Scientist: The target is a NADAR domain-containing protein, or one domain of it: MNTNLGVQPMDTVRGGFTFFWRSESPFSQWHDSEFVVDAERFICAEQYMMYGKARLFGDGETAARILAARTPKEHKALGREVRGFEGALWERERERIVYEGNHAKFTQNAGLRSALLATRGTLLVEASPLDRIWGVGLSAEDPRIQDPAKWRGLNLLGKVLTRLREDLLAAA

The starting design is a 72-residue minibinder: QRSPEALDRLADEIFAAARRMGYREIEIAFNEDFDPDDPDDVAELEAGRGPGSDEDLAHLRRLLREFARFVK

Computed backbone of the complex, before any changes:
Amino acid sequence: MNTNLGVQPMDTVRGGFTFFWRSESPFSQWHDSEFVVDAERFICAEQYMMYGKARLFGDGETAARILAARTPKEHKALGREVRGFEGALWERERERIVYEGNHAKFTQNAGLRSALLATRGTLLVEASPLDRIWGVGLSAEDPRIQDPAKWRGLNLLGKVLTRLREDLLAAA
Amino acid sequence: QRSPEALDRLADEIFAAARRMGYREIEIAFNEDFDPDDPDDVAELEAGRGPGSDEDLAHLRRLLREFARFVK
Repeated sequence: MNTNLGVQPMDTVRGGFTFFWRSESPFSQWHDSEFVVDAERFICAEQYMMYGKARLFGDGETAARILAARTPKEHKALGREVRGFEGALWERERERIVYEGNHAKFTQNAGLRSALLATRGTLLVEASPLDRIWGVGLSAEDPRIQDPAKWRGLNLLGKVLTRLREDLLAAA
Repeated sequence: QRSPEALDRLADEIFAAARRMGYREIEIAFNEDFDPDDPDDVAELEAGRGPGSDEDLAHLRRLLREFARFVK
């Protein structure tokens, strides 16, 4: 559990949604989470996503640097350096890659798995004002966030995590 | 006054400033724990800069600092 004394979790259940934002949330790509995929160790879901991006484009050198990097900030920065990047292919593959990393993250860490399953009955929503791809481009305090027709972002992370939760519930 | 509408306008300004700088190759998601006073965060922002000037960068940093205060 990545909690500071005096810091409250940012996750909020309201109106059929579970809102999350920032690395303190178990649902953030930056949340500390050790897991293994294909004998490689990862320390957060962001690292896996950027590693998957580098592998997708055949950039083995950057993939190795991502595996060696120790912080989500470095992982994101290295993902920007991936050579051979082509946007249409990334858009086709990024949700699968993010699902794979989060599947490992949430199935290999019992506390995180419990947190994800506890959101049962809600849609997960990344309430990030500055992320219109993975989040909804609105803060959790914005009344428009309760109406998906008014979202300013795709909520791809929220969708992936909701699907993952449902898959895990169905397999139990 | 701290309203969702003011935050939304600030977000639009940040996206516009980033586009003027030619910030590319990554999703515009500046604020997953971004600290505009942390030299490592600033170096990352500068590394993503396209043809934008030092003045454009300073402007974007001011907007991100304002954003960080807004959401605290």

Where does it sit?

Colleague: On target loops bearing Trp21, Pro129, Leu130 and Arg132, and a helix bearing Lys73, Lys76 and Arg80. All structures and binding changes here are computed predictions, not observations.

Scientist: Each candidate carries replacements in the template, the best binder so far. Does Asp8Asn/Arg24Tyr/Asn31Gln/Phe67Tyr make a weaker binder?

Colleague: Yes, weaker in the prediction. In the binder's first helix, Asn8 trades salt bridges with target Arg144 and Arg152 for a hydrogen bond to Asp142. Tyr67 keeps its packing, and positions 24 and 31 still lack steady contacts. No single replacement can be blamed.

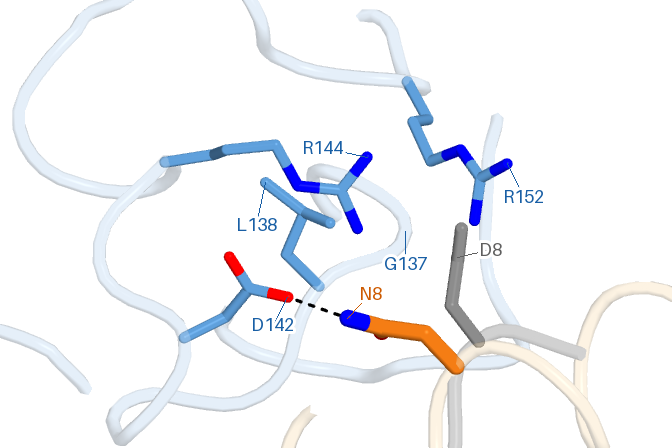
Asp8Asn near target Asp142, Arg144 and Arg152, with the old side chain gray, the new orange and target residues blue. Only one of the repeated predictions is pictured each time, with dashes for its possible hydrogen bonds; a bond that most other predictions lack is treated as absent in the text.

Scientist: With Asp12Trp/Ile14Met/Asn31Tyr/Val71Gln, would binding remain the same?

Colleague: No, it is predicted to decrease, with no reliable placement. Losing Asp12's salt bridges to target Arg132 and Arg152 may matter, as may altering Ile14 and Val71, which rest on target Leu130 and Trp21.

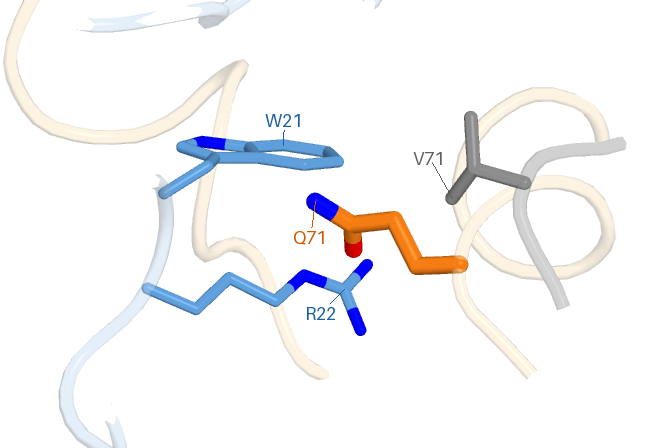
Val71Gln, overlaid on the template's pose, near target Trp21 and Arg22.

Scientist: Glu27Asp would impair recognition. True?

Colleague: Not true; predicted recognition stays about steady. The shorter loop residue keeps its charge and now touches target Arg80, while binder Asp33 loses a hydrogen bond to target Ser23. The template stays.

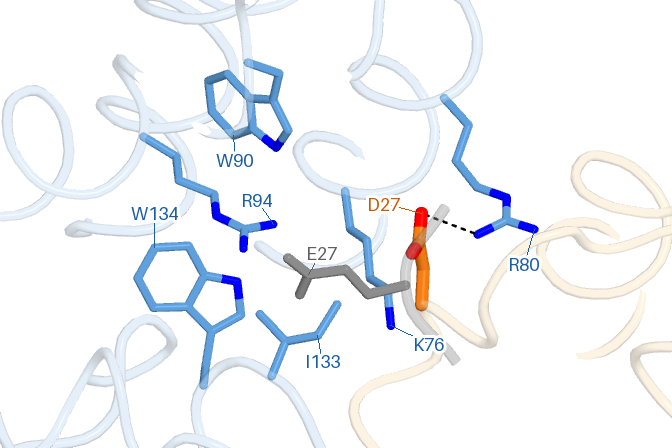
Glu27Asp near target Lys76 and Arg80.

Scientist: Does Pro4Arg/Asp12Glu/Tyr23Pro/Glu27Lys compromise binding?

Colleague: Yes, severely in the model, and the pose is uncertain. Pro4 normally lies against target Asp142 and Pro143, and Asp12 pairs with two arginines. Adding positive charges opposite an arginine-rich surface may hurt, though the causes are entangled.

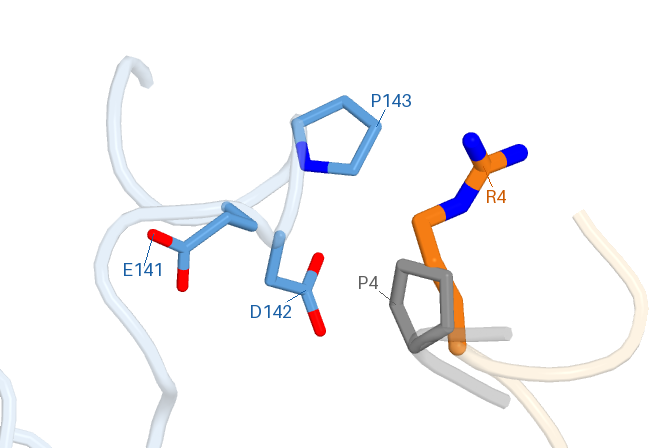
Pro4Arg, overlaid on the template's pose, near target Glu141, Asp142 and Pro143.

Scientist: I wonder whether Ala29Asn makes a weaker binder.

Colleague: Not weaker; predicted stronger, in fact, and this becomes the template. Alanine reaches target Lys76 through a backbone hydrogen bond. Asparagine also bonds to Lys76 and still packs against Asp131, and its amide plausibly suits these charged neighbors. The binder also gains contacts with target Phe85 and Arg80.

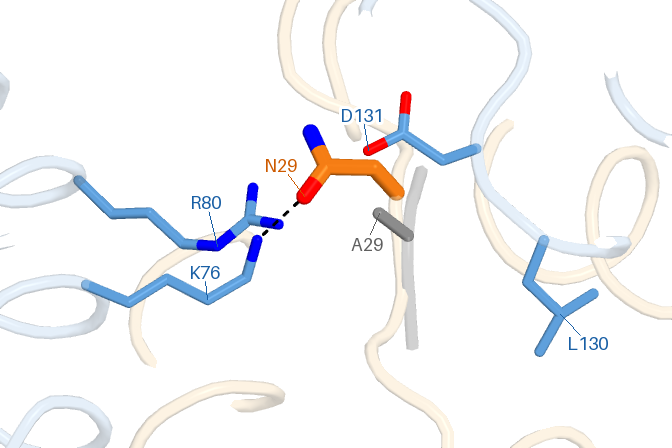
Ala29Asn near target Lys76 and Asp131.

Scientist: If Asn29Asp/Glu32Tyr/Asp33Glu/Val71Ala were the only difference, would binding hold?

Colleague: No, it is expected to fall sharply. Asp29 loses the hydrogen bond to target Lys76, positions 32 and 33 lose theirs to Ser23, and neither Tyr32 nor Ala71 packs against Trp21. These losses probably add up.

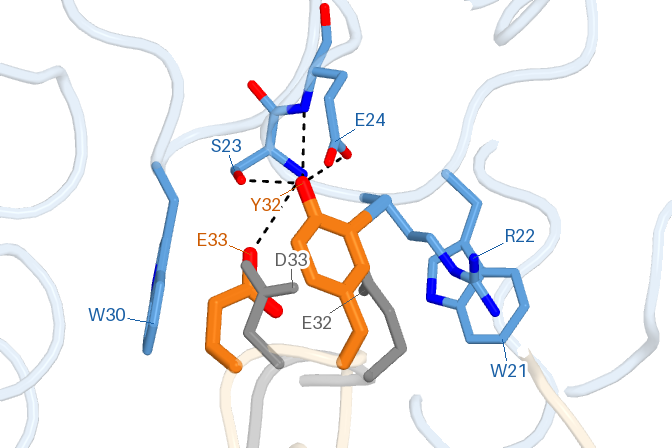
Glu32Tyr/Asp33Glu near target Trp21, Arg22, Ser23 and Trp30.

Scientist: Ile26Tyr/Asp33Gly would impair recognition. True?

Colleague: True, according to the prediction. Ile26 nestles against target Phe85, Gly87 and Glu91, whereas tyrosine keeps only Phe85. Gly33 gives up the Ser23 hydrogen bond and most contact with Trp30. Binder Phe30 also leaves target Leu130, suggesting a disturbed loop.

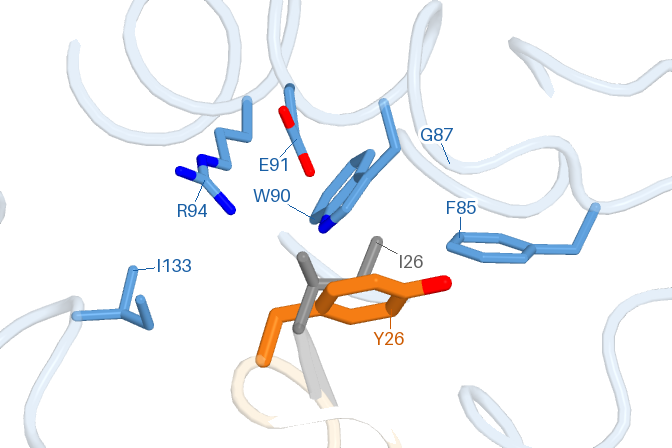
Ile26Tyr near target Phe85, Gly87 and Glu91.

Scientist: Does Ala11Gly/Tyr23Phe/Ile26Leu/Asp35Asn compromise binding?

Colleague: Yes, the predicted loss is large, with no dependable pose. In the template, Tyr23 lies on target Arg80 and Ile26 on Phe85. Glycine may destabilize the first helix, but that is conjecture.

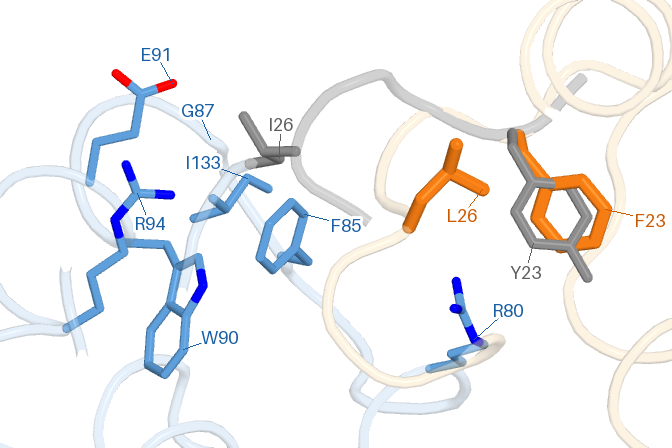
Ile26Leu/Tyr23Phe, overlaid on the template's pose, near target Arg80 and Phe85.

Scientist: Is Ile26Glu/Asp40Ser/Glu44Asp/Gly48Met a weaker binder?

Colleague: No, a stronger one by prediction, so it is the new template. In the second helix, Met48 packs against target Arg80, where glycine makes no steady contact. That may offset Glu26 only grazing target Phe85, and Asp44 exchanging an Arg80 salt bridge for contact with Ala77. Ser40 has no steady partner. The credit belongs to the group.

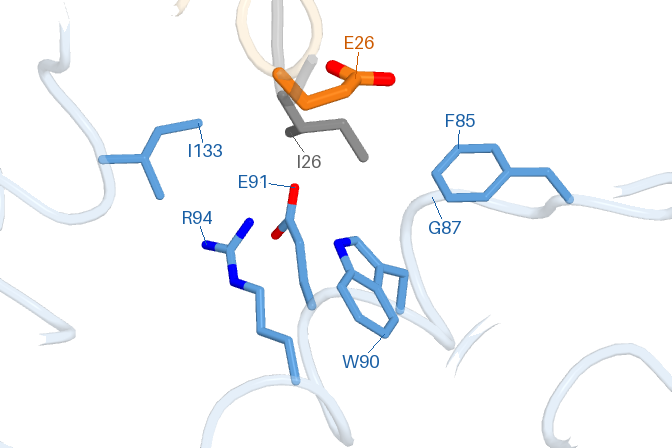
Ile26Glu near target Phe85 and Ile133.

Scientist: With Leu64Phe alone, would binding remain the same?

Colleague: No, modelled binding decreases. In the third helix, phenylalanine packs against target Leu130, which leucine merely brushes, but binder Val71 loses its backbone hydrogen bond to target Arg22. The extra bulk may shift the helix.

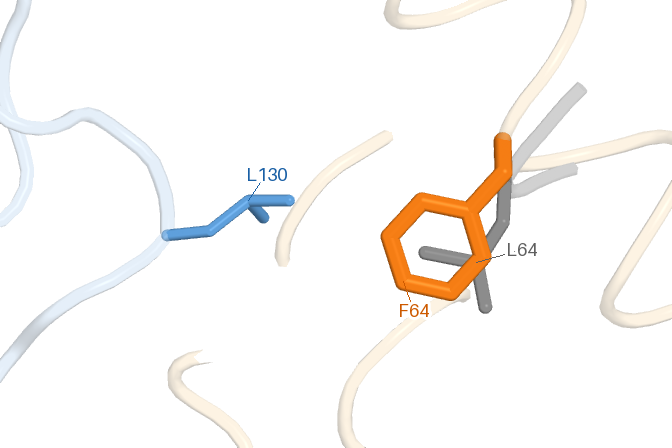
Leu64Phe beside target Leu130.

Scientist: Asp8Gly/Phe15Ile/Glu27Asp/Ile28His would impair recognition. True?

Colleague: Not true; computed recognition is about level, and the template stays. Gly8 loses both salt bridges, and Ile15 keeps target Arg132 but not Leu130. Asp27 packs against Arg80, while position 28 remains marginal. So Asp8's bridges appear dispensable, at least in this combination.

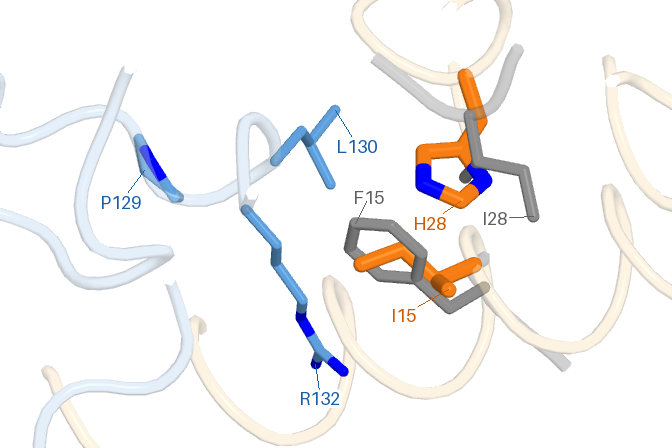
Phe15Ile/Ile28His near target Pro129, Leu130 and Arg132.

Scientist: Does Glu32Pro/Val42Lys compromise binding?

Colleague: No, it is a predicted improvement and becomes the template. Pro32 keeps the packing against target Trp21 and Arg22 but drops the hydrogen bond to Ser23. Position 42 has no steady contact either way. Proline might stiffen the loop usefully, though the contacts don't explain the gain.

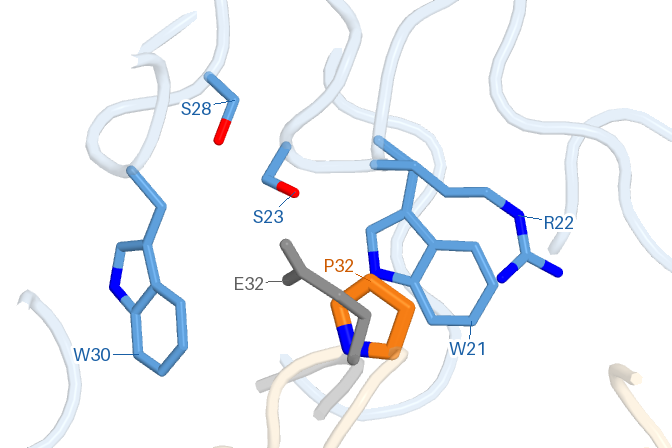
Glu32Pro near target Trp21, Arg22 and Ser23.

Scientist: Could you tell me whether Pro32Asp/Val71Gln weakens the binder?

Colleague: Yes, it is predicted to be far weaker. Both residues still touch target Trp21, but Gln71 loses the backbone hydrogen bond to Arg22. Polar groups may suit the tryptophan poorly, and the loop also loses proline's rigidity.

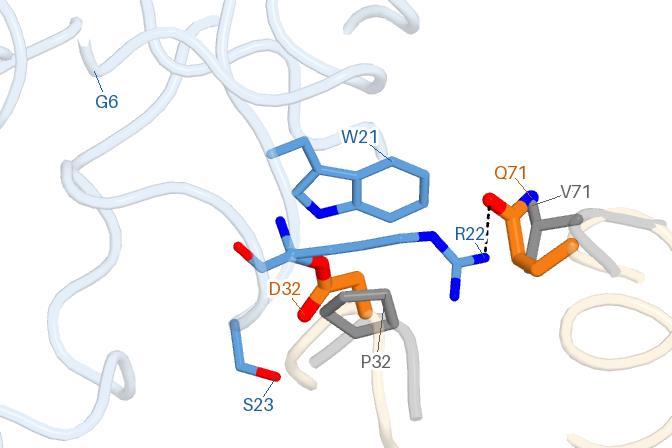
Pro32Asp/Val71Gln near target Trp21 and Arg22.

Scientist: If Glu27Lys were the only difference, would binding be unchanged?

Colleague: No, it is expected to drop steeply. Glutamate lies against target Arg80, while lysine scarcely reaches it. Repulsion between positive charges is the likely reason, which fits aspartate being tolerated here.

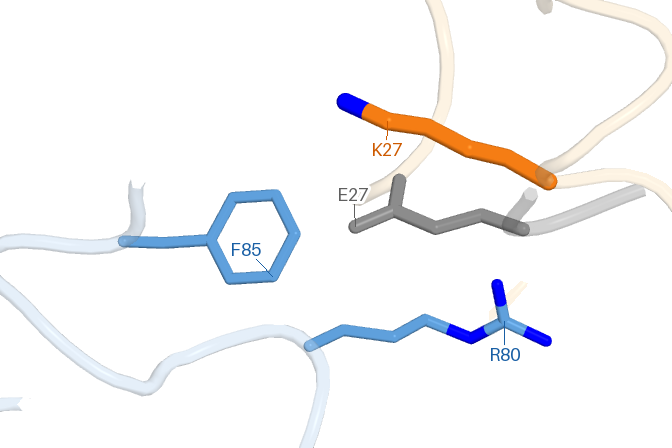
Glu27Lys near target Arg80 and Phe85.

Scientist: Ala11Trp/Asn29Glu/Asn31Tyr/Met48Glu would impair recognition. True?

Colleague: True, greatly in the model, which finds no convincing pose. The candidate replaces both asparagines that hydrogen-bond to target Lys76, along with the methionine on Arg80. Tryptophan may also crowd target Pro129 and Leu130.

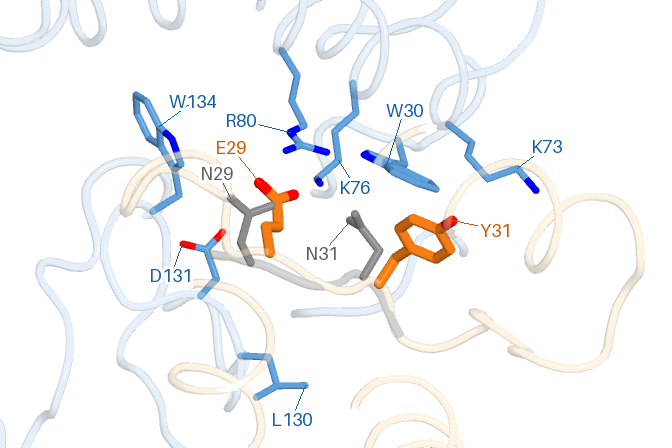
Asn29Glu/Asn31Tyr, overlaid on the template's pose, near target Trp30, Lys76 and Asp131.

Scientist: Does Phe67Val compromise binding?

Colleague: Yes, predicted binding suffers. From the third helix, phenylalanine spans target Trp21, Pro129 and Leu130. Valine reaches only Leu130, which binder Ile14 also stops touching. This hydrophobic patch seems to need the larger side chain.

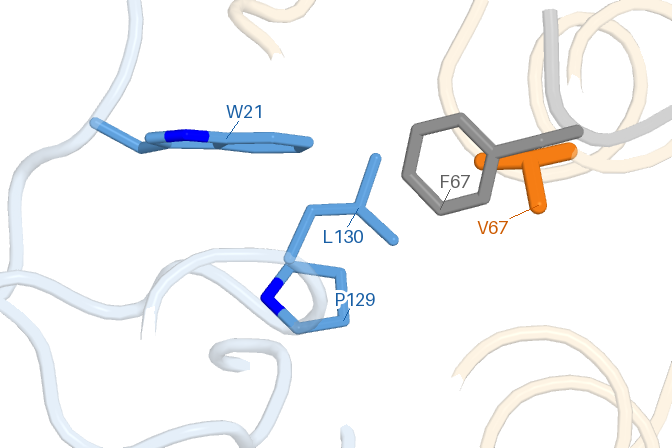
Phe67Val near target Trp21, Pro129 and Leu130.

Scientist: Does Asn29Tyr/Lys72Phe make a weaker binder?

Colleague: Yes, weaker as modelled. Tyr29 keeps the backbone hydrogen bond to target Lys76, but the side-chain bond goes, as does binder Asn31's. New packing by Tyr29 on Lys76 and terminal Phe72 on target Arg22 apparently fails to compensate.

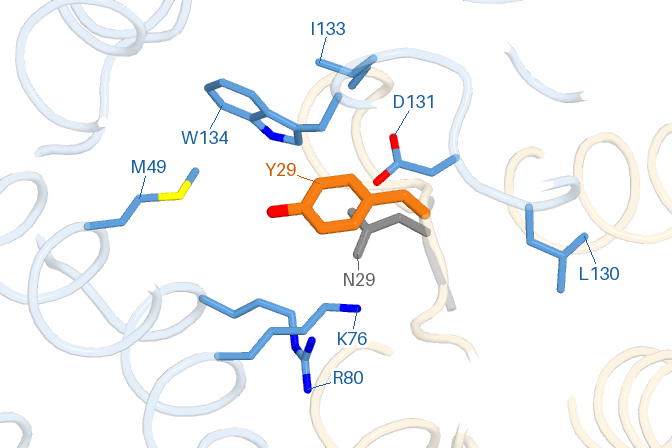
Asn29Tyr near target Lys76 and Asp131.

Scientist: With Phe15Pro/Met48Ala, would binding remain the same?

Colleague: No, the predicted decrease is large. Pro15 loses contact with target Leu130 and Arg132, and Ala48 hardly reaches Arg80. Proline probably distorts the first helix too: binder Pro4 leaves its partners, and Phe30 loses its backbone bond to target Leu130.

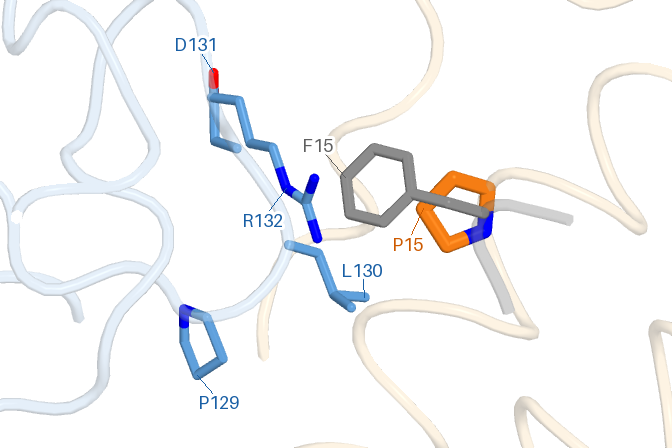
Phe15Pro near target Leu130 and Arg132.

Scientist: Which design is best overall?

Colleague: The one carrying Ile26Glu/Ala29Asn/Glu32Pro/Asp40Ser/Val42Lys/Glu44Asp/Gly48Met, predicted to bind far better than the start, with a confidently modelled interface: QRSPEALDRLADEIFAAARRMGYREEEINFNPDFDPDDPSDKADLEAMRGPGSDEDLAHLRRLLREFARFVK

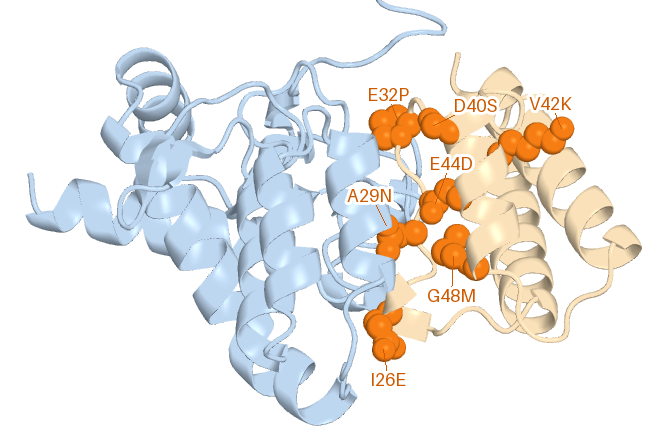
The final complex, target pale blue and binder pale orange, with side chains that differ from the start as orange spheres.

Scientist: What does this target want from a binder?

Colleague: The predictions favor hydrophobic cover for target Trp21, Pro129 and Leu130, centered on an aromatic ring at binder position 67 and supported by Ile14, Phe30 and Val71. They favor asparagine at 29, joined by Asn31 in hydrogen-bonding to target Lys76, and an acidic residue at 27 beside Arg80. The best design also pairs Asp12 with target Arg132 and Arg152, Asp41 with Lys73, and Asp44 with Arg80, though none is tested alone. Pro32 and Met48 are worth keeping, with their credit shared.

The predictions argue against lysine at 27, shrinking 67 to valine and enlarging 64 to phenylalanine. Less certainly, they discourage proline within the first helix, tyrosine or an acid at 29, and glutamine at 71.